Designing a minibinder against nucleoside-diphosphate kinase

The target was nucleoside-diphosphate kinase from Amniota.

Target sequence: MGASRQLLRSVIMGARGSGKSTLALRIIKHFQLKKFSSGDVLRDNMLRDTEIGVLTNTFMAQGKLIPDDLMTRLILQELKIFTQYNWLLCGFPRTLTQAEALDRVYQVHLVMNLNVPF

Starting binder: MRVTIMAPLPDADGNPVPLSITIEVDPDDLDRVVDVVADLERRIPRRPGRSKAAEAFRRAVRASVREAAASQ

A model of the two together, with the target as the first chain:
């Protein structure tokens, strides 16, 4: 680990069935990345009864989708805990607002996007 | 399948500029994608700090997210 270099921060995007999960596994293995999927992070916070996890449970109990800004807060807080890891984000960002929020906190170094038409 | 890989690469002054590479690959042969990513990763300048080139790359990342969202 070079003390003078930031750890690798990466994002993988792609539609369901695009091969995203298979490629993500290969990339994670090669670079020894910590995987963060939006679903897993959400579930973990709900199981731990964090403030965001409790709010998430409230939305789900009402049959509502999780608000974009709550998802953003969730992801950014989780990444803050793992600042010592190279990581790969899956399922986030999915909107421009989410991407802008991520960009304000972290410098992303690698983006992989599967099945993007030109 | 098509994989677009985007990463910052150093210019003559060592500042990151956006590079976007699209490769067509068999879903059963993703090691070729890993090889391309590994080669690019070796060249990524991951220094603390900000520059105009880093801002250009950040802007390109946001555009990539917009394109991915629109393709759904």
């Amino acid at each position: 680990m070079g003390a003078s270099r930031q750890l690798l921060r990466s994002v993988i995007m792609g539609a369901r069935g695009s091969g995203k999960s298979t490629l993500a596994l290969r990339i994670i293995k090669h670079f020894q990345l910590k995987k963060f999927s939006s679903g897993d992070v959400l579930r973990d916070n709900m199981l731990r009864d964090t403030e965001i996890g409790v709010l998430t449970n409230t939305f789900m109990a009402q049959g509502k989708l999780i608000p974009d800004d709550l998802m953003t807060r969730l992801i950014l807080q989780e990444l803050k805990i793992f600042t010592q890891y190279n990581w790969l984000l899956c399922g986030f960002p999915r909107t421009l607002t989410q991407a802008e929020a991520l960009d304000r906190v972290y410098q992303v170094h690698l983006v992989m996007n599967l099945n993007v038409p030109f | 399948m098509r994989v677009t890989i985007m990463a910052p690469l150093p210019d003559a002054d060592g500042n990151p500029v956006p590079l976007s590479i699209t490769i067509e690959v068999d879903p059963d042969d993703l090691d070729r994608v890993v090889d391309v990513v590994a080669d690019l990763e070796r060249r990524i300048p991951r220094r603390p700090g900000r520059s105009k080139a880093a801002e250009a790359f950040r802007r390109a990342v946001r555009a990539s997210v917009r394109e991915a969202a629109a393709s759904q």

All structures and effects on binding described here were computed, and none was measured in an experiment.

Step 1 tried R2E+V34A on the starting binder. Arg2, in its first strand, made backbone hydrogen bonds with target Asn115, and Val34, in its first helix, packed against target Arg26 and His30. Computed binding went down, and the starting design remained the running best. Glu2 kept the backbone pairing, but Ala34 only grazed target Ile27. Lost helix packing was a plausible cause, although neither substitution was tested alone.

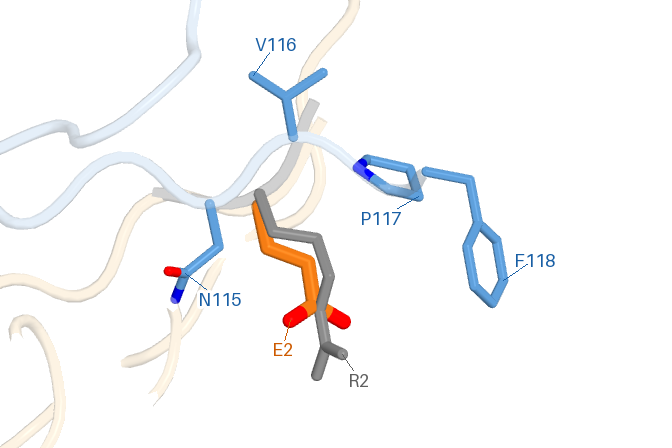
R2E near target Asn115 and Val116, with the old side chain gray, the new one orange and target residues blue. Dashes in these pictures mark polar contacts in a single prediction; the text follows the consensus of the predictions, so the two can differ.

Step 2 was R46E+R62S. The binder's loop residue Arg46 lay against target Gln6, Leu8 and His109, close to the like charge of Arg5. Arg62, in its second helix, packed on target Leu96, Ala99 and Glu100 and formed a salt bridge with Asp103. The pair was predicted to be neutral and was not kept. Both new side chains barely reached the target, so the contacts did not explain the tolerance, unless relief of charge repulsion offset the losses.

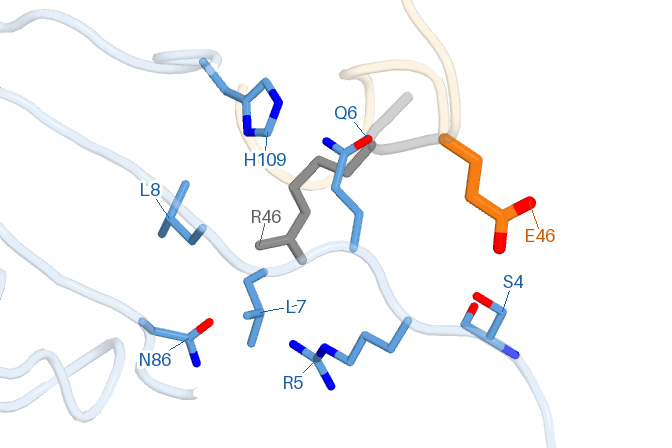
R46E near target Arg5, Gln6, Leu8 and His109.

Step 3 made F57Y+A69Q in the binder's second helix, where Phe57 rested on target His109 and Ala69 brushed Arg94. This variant was a better predicted binder and became the running best. Tyr57 retained the ring packing and added a hydrogen bond to the backbone of target His109, while Gln69 reached Thr95. Either the added hydroxyl or the longer side chain could have helped.

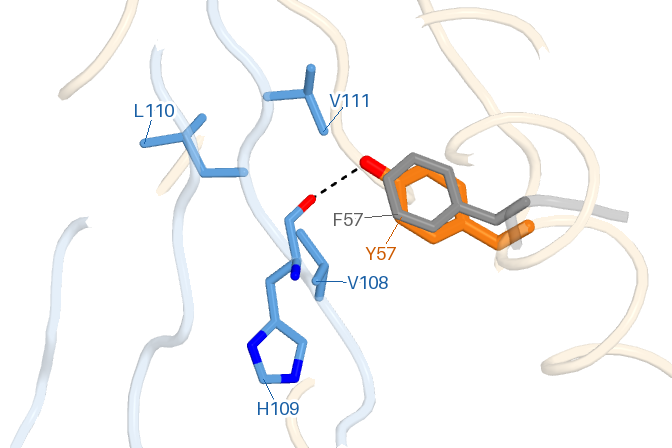
F57Y beside target Val108, His109 and Leu110.

Step 4 combined R62K+Q72I. Binder Arg62 contacted target Leu96, Glu100 and Asp103, while the terminal Gln72 had no lasting contact. Computed binding held level, and the running best stood. Lys62 preserved the packing and the salt bridge to target Asp103, as suits another long, positive side chain, and Ile72 stayed clear of the interface.

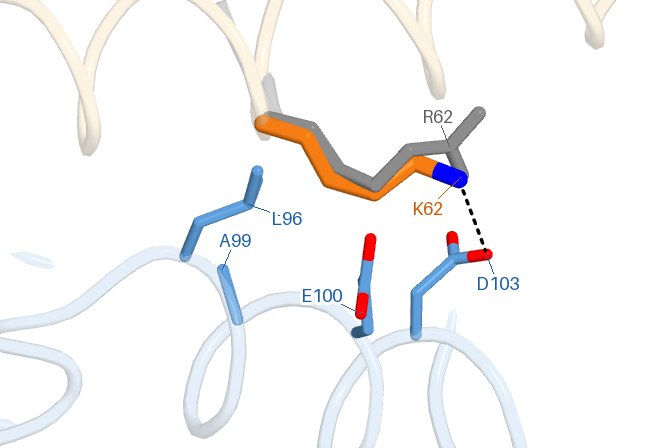
R62K among target Leu96, Ala99, Glu100 and Asp103.

In step 5, P48N+R62N replaced a binder loop proline with no stable contact and the arginine paired with target Asp103. The combination was predicted to impair binding and was dropped. Asn48 skimmed target Gln6, and Asn62 held only Leu96. The missing salt bridge may have mattered, but serine had been tolerated at this position, so the loss of the loop's rigid proline was also a candidate.

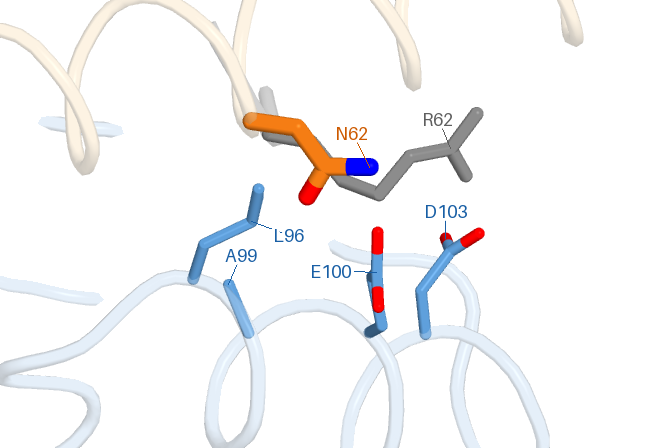
R62N with target Leu96, Glu100 and Asp103.

Step 6 applied R46E+R62A, removing the binder arginines that lay beside target Arg5 and Asp103, respectively. The result was a poorer predicted binder, so it was set aside. Glu46 and Ala62 made only glancing contacts, and packing on target Val111, Val108 and Met13 was lost elsewhere. Why this differed from step 2 was unclear, since both the parent design and the residue at position 62 had changed.

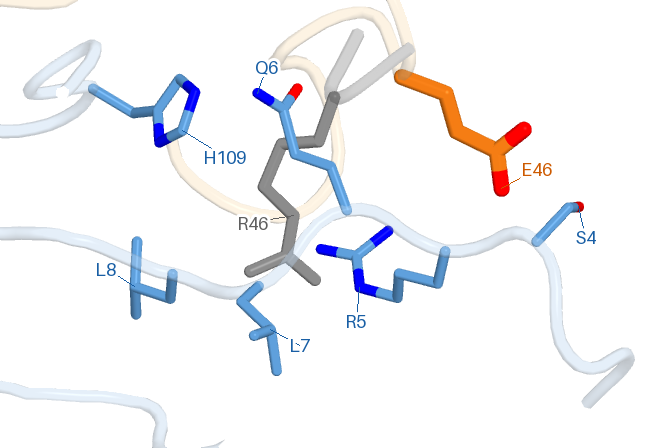
R46E alongside target Ser4, Arg5, Gln6 and His109.

Step 7 placed L30A+A38L in the binder's first helix. Leu30 packed against target Thr22 and Leu23, and Ala38 against His30. Computed binding fell, and neither substitution was retained. Ala30 scarcely reached the target, Leu38 lay on target Phe31 instead of His30, and binder Tyr57 lost its hold on His109. Added bulk at one site apparently failed to replace hydrophobic packing removed at the other.

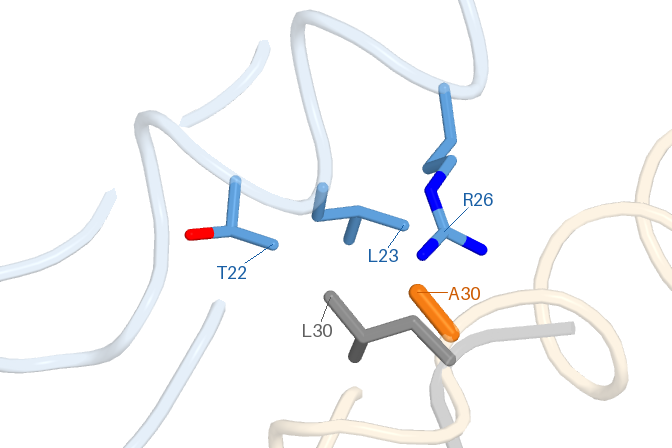
L30A facing target Thr22, Leu23 and Arg26.

Step 8 tested Y57Q+Q69A. Binder Tyr57 packed on and hydrogen-bonded to target His109, and Gln69 lay on Thr95. The changes were predicted to be deleterious and were discarded. Gln57 only brushed target Val108 and His109, Ala69 had no persistent partner, and binder Arg58 lost its salt bridge to Asp103. Giving up both the aromatic ring and the reach of Gln69 probably loosened the second helix from the target.

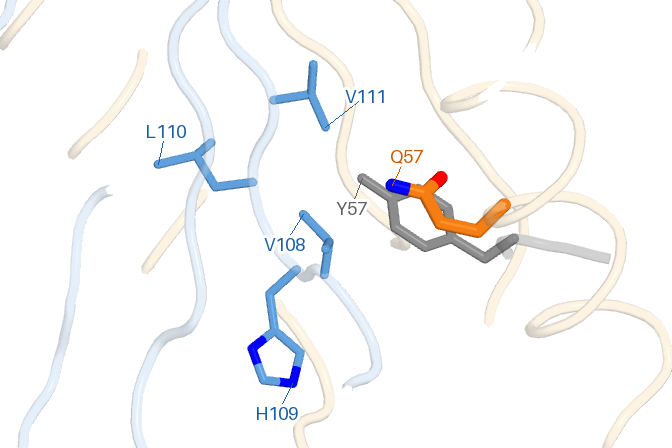
Y57Q next to target Val108 and His109.

Step 9 introduced V3D+Y57W. In the binder's strand, Val3 nestled against target Leu23 and Leu114, while helical Tyr57 engaged His109. Computed binding dropped sharply, leaving the running best in place. The complex could not be modelled reliably, so no new contacts could be assigned. A carboxylate between leucines would be costly to bury, and tryptophan might have been too bulky, but their effects could not be separated.

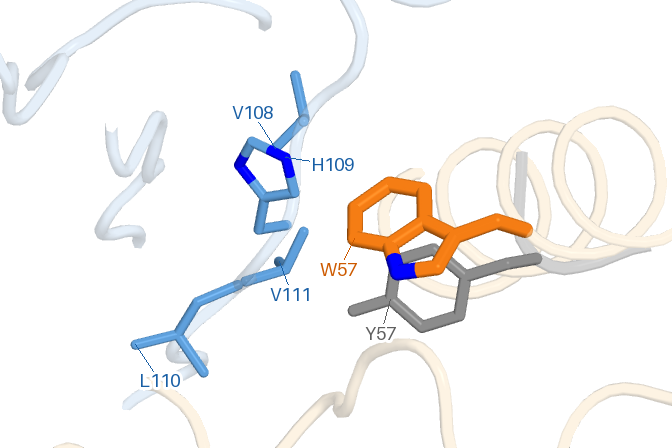
Y57W with target Val108, His109, Leu110 and Val111.

Step 10 was R2D+R46K. Binder Arg2 paired through its backbone with target Asn115, and Arg46 packed along Arg5, Gln6, Leu8 and His109. Predicted binding was essentially unchanged, and the pair was not adopted. Asp2 preserved the pairing, and Lys46 traded side-chain packing for a backbone hydrogen bond with target Gln6. Position 2 seemed to work through its main chain, which hinted that V34A had been the costlier substitution in step 1.

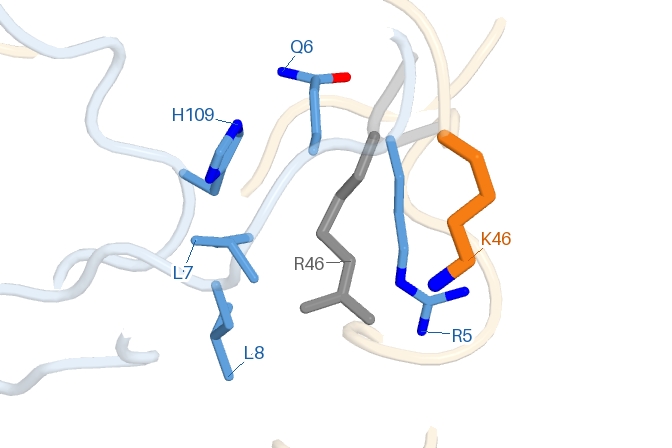
R46K near target Arg5, Gln6, Leu8 and His109.

Step 11 paired V37I+R58K. Binder Val37 sat against target Ile27, Phe31 and Leu110, while Arg58 met Asp103 through packing, a salt bridge and a hydrogen bond to its backbone. The effect was predicted to be neutral, so the running best stayed. Ile37 additionally reached target Met112, whereas Lys58 kept only packing on Asp103. The hydrophobic patch appeared to have room for another methyl group, and that gain may have balanced the lost polar bonds.

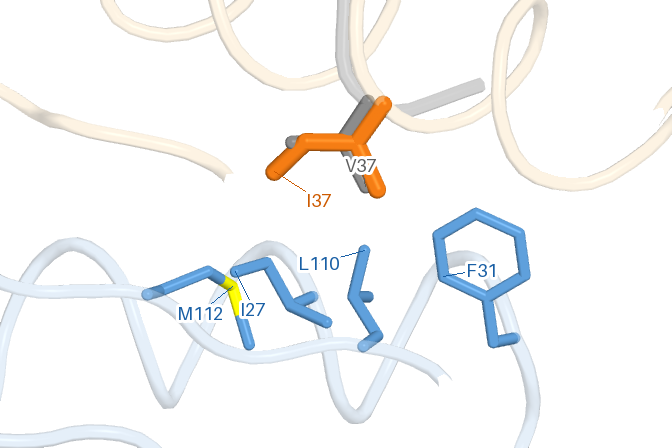
V37I among target Ile27, Phe31, Leu110 and Met112.

In step 12, R58K+Q69A altered the binder residues that contacted target Asp103 and Thr95, respectively. Computed binding went down, and the variant was rejected. Lys58 shifted to target Leu96, Ala69 made no regular contact, and binder Tyr57 lost its hydrogen bond to His109. Q69A had also featured in step 8, suggesting some value in the glutamine, though its Thr95 contact had lapsed in step 11 without a net cost.

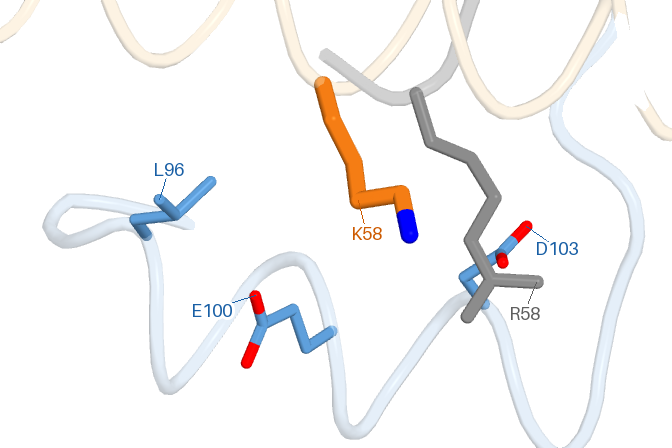
R58K near target Leu96, Glu100 and Asp103, with the old binder laid onto the new pose.

Step 13 tried I44F+V65N. The binder's loop residue Ile44 leaned on target His109, and Val65, in the second helix, packed among Met13, Pro93, Thr95 and Ala99. This was a much poorer predicted binder and was abandoned. The binder shifted on the target, and neither new residue held a contact. A polar amide was probably ill suited to the largely nonpolar site of Val65, although the bulky Phe44 could also have contributed.

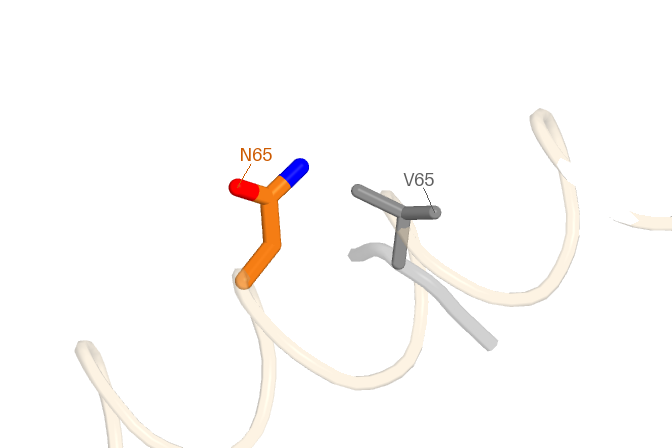
V65N, with the old binder laid onto the new pose and no target residue close enough to draw.

Step 14 made P8Y+E41W. Pro8, in the binder's strand, packed on target His109. Glu41, in its first helix, lay against target Leu8 and Phe31 and formed a salt bridge with Arg5. The pair was predicted to be strongly deleterious and was not kept. Tyr8 only skimmed target Gln107 and His109. Trp41 gained Asn86 and a hydrogen bond to the Gln6 backbone, but the salt bridge went, as did binder Val37's packing on Ile27. The large rings may have disturbed the seating of the helix.

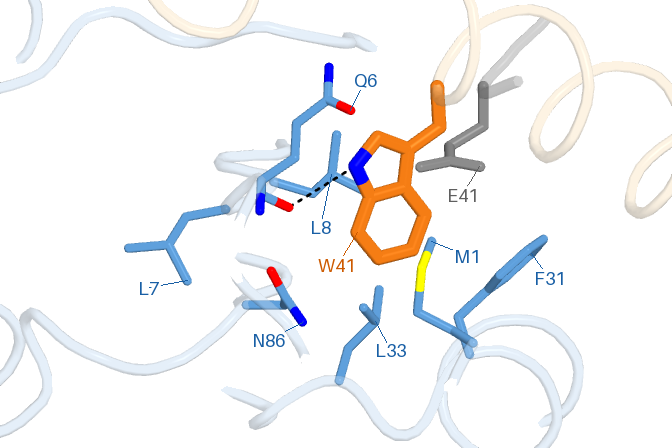
E41W among target Gln6, Leu8, Phe31 and Asn86.

Step 15 put R62H+S64P into the binder's second helix. Arg62 bridged to target Asp103 and packed on Leu96 and Glu100, while Ser64 lightly touched Met13, Val111 and Asn113. Computed binding fell steeply, and the running best was unchanged. The binder moved, leaving both new residues without lasting contacts and pulling Tyr57 off target His109. Proline lacks the amide hydrogen needed within a helix and may have distorted it, adding to any cost of histidine.

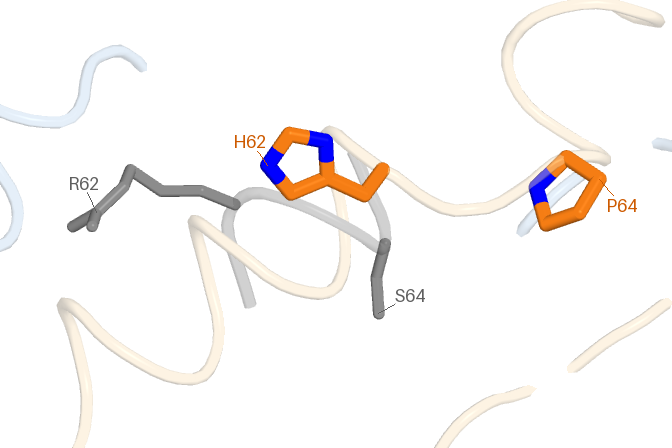
R62H and S64P, with the old binder laid onto the new pose and no target residue near enough to draw.

Step 16 tested P27L+P45V, replacing binder loop prolines that had no consistent contact with the target. The substitutions were predicted to improve binding, and this design became the running best. Leu27 only grazed target Gly19, Thr22 and Arg26, and Val45 brushed His109. Nearby, however, binder Arg46 gained a backbone hydrogen bond to target His109, Arg47 packed on Gln6 and Pro48 on Gln107, while Tyr57 let go of His109. A less constrained loop may have settled more closely on the target, though neither substitution could be credited alone.

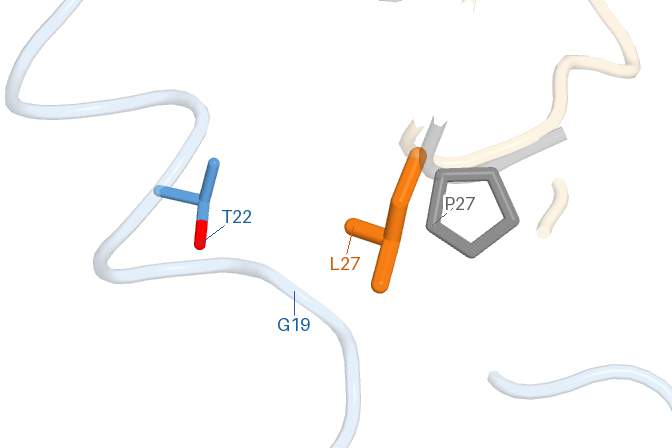
P27L near target Gly19 and Thr22.

Step 17 combined M6F+R62H. Binder Met6 paired through its backbone with target Val111 and packed on it, and Arg62 contacted Leu96, Ala99, Glu100 and Asp103. The variant was predicted to impair binding severely and was dropped. Phe6 preserved the Val111 contacts and His62 kept its packing, but the salt bridge vanished, as did binder Ile5's contact with target Met112. These losses did not fully explain so large a fall, and a rigid ring may have fitted poorly at either site.

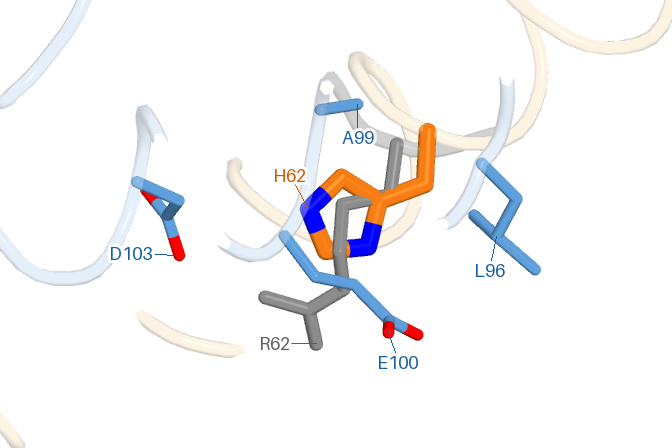
R62H beside target Leu96, Ala99, Glu100 and Asp103.

Step 18 was M6F+I44P, changing the binder residues that packed on target Val111 and His109, respectively. Computed binding went down heavily, and the running best stood. The binding pose shifted: Phe6 kept its backbone pairing but packed on target Asn113, Pro44 lost contact, and binder Pro8 left His109. Both variants carrying M6F also lost the Ile5 packing on target Met112, suggesting that the ring disturbed the strand, although it was never tested alone.

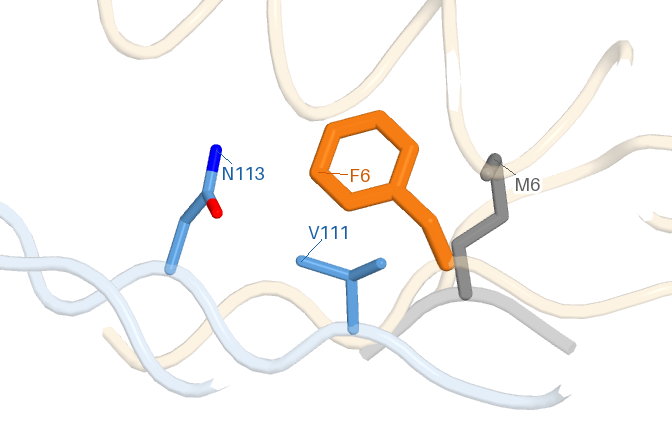
M6F with target Val111 and Asn113.

The best design overall came from step 16. It carried P27L+P45V+F57Y+A69Q and was a far better predicted binder than the start, with a confidently modelled interface in which binder Tyr57 hydrogen-bonded to the backbone of target Val108.

Final binder: MRVTIMAPLPDADGNPVPLSITIEVDLDDLDRVVDVVADLERRIVRRPGRSKAAEAYRRAVRASVREAQASQ

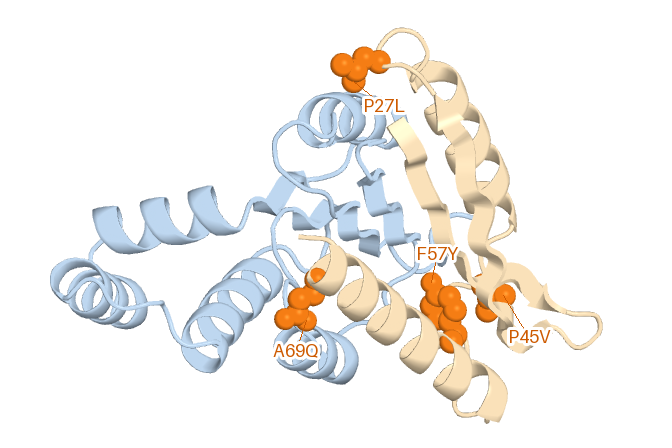
The final complex, with the target pale blue, the binder pale orange and side chains that differ from the start as orange spheres.

The predictions favored a binder strand pairing through positions 2, 4 and 6 with target Asn115, Asn113 and Val111, with a small hydrophobic Val3 against Leu23 and Leu114 and a flexible Met6. In the first helix, they favored nonpolar Leu30, Val34 and valine or isoleucine at 37 along the target face from Thr22 to Phe31. In the second, they favored Tyr57 near target Val108 and His109, Arg58 and a long positive residue at 62 by Asp103, nonpolar Val65 by Met13 and Pro93, and Gln69 reaching Thr95. The binder's loops did best with Ile44 retained and prolines 27 and 45 replaced. Because substitutions came in pairs, individual blame remained uncertain, but the predictions argued against polar residues at binder positions 3 and 65, alanine at 30 and 34, aromatic rings at 6, 8, 41 and 44, histidine at 62, and proline at 44 or 64.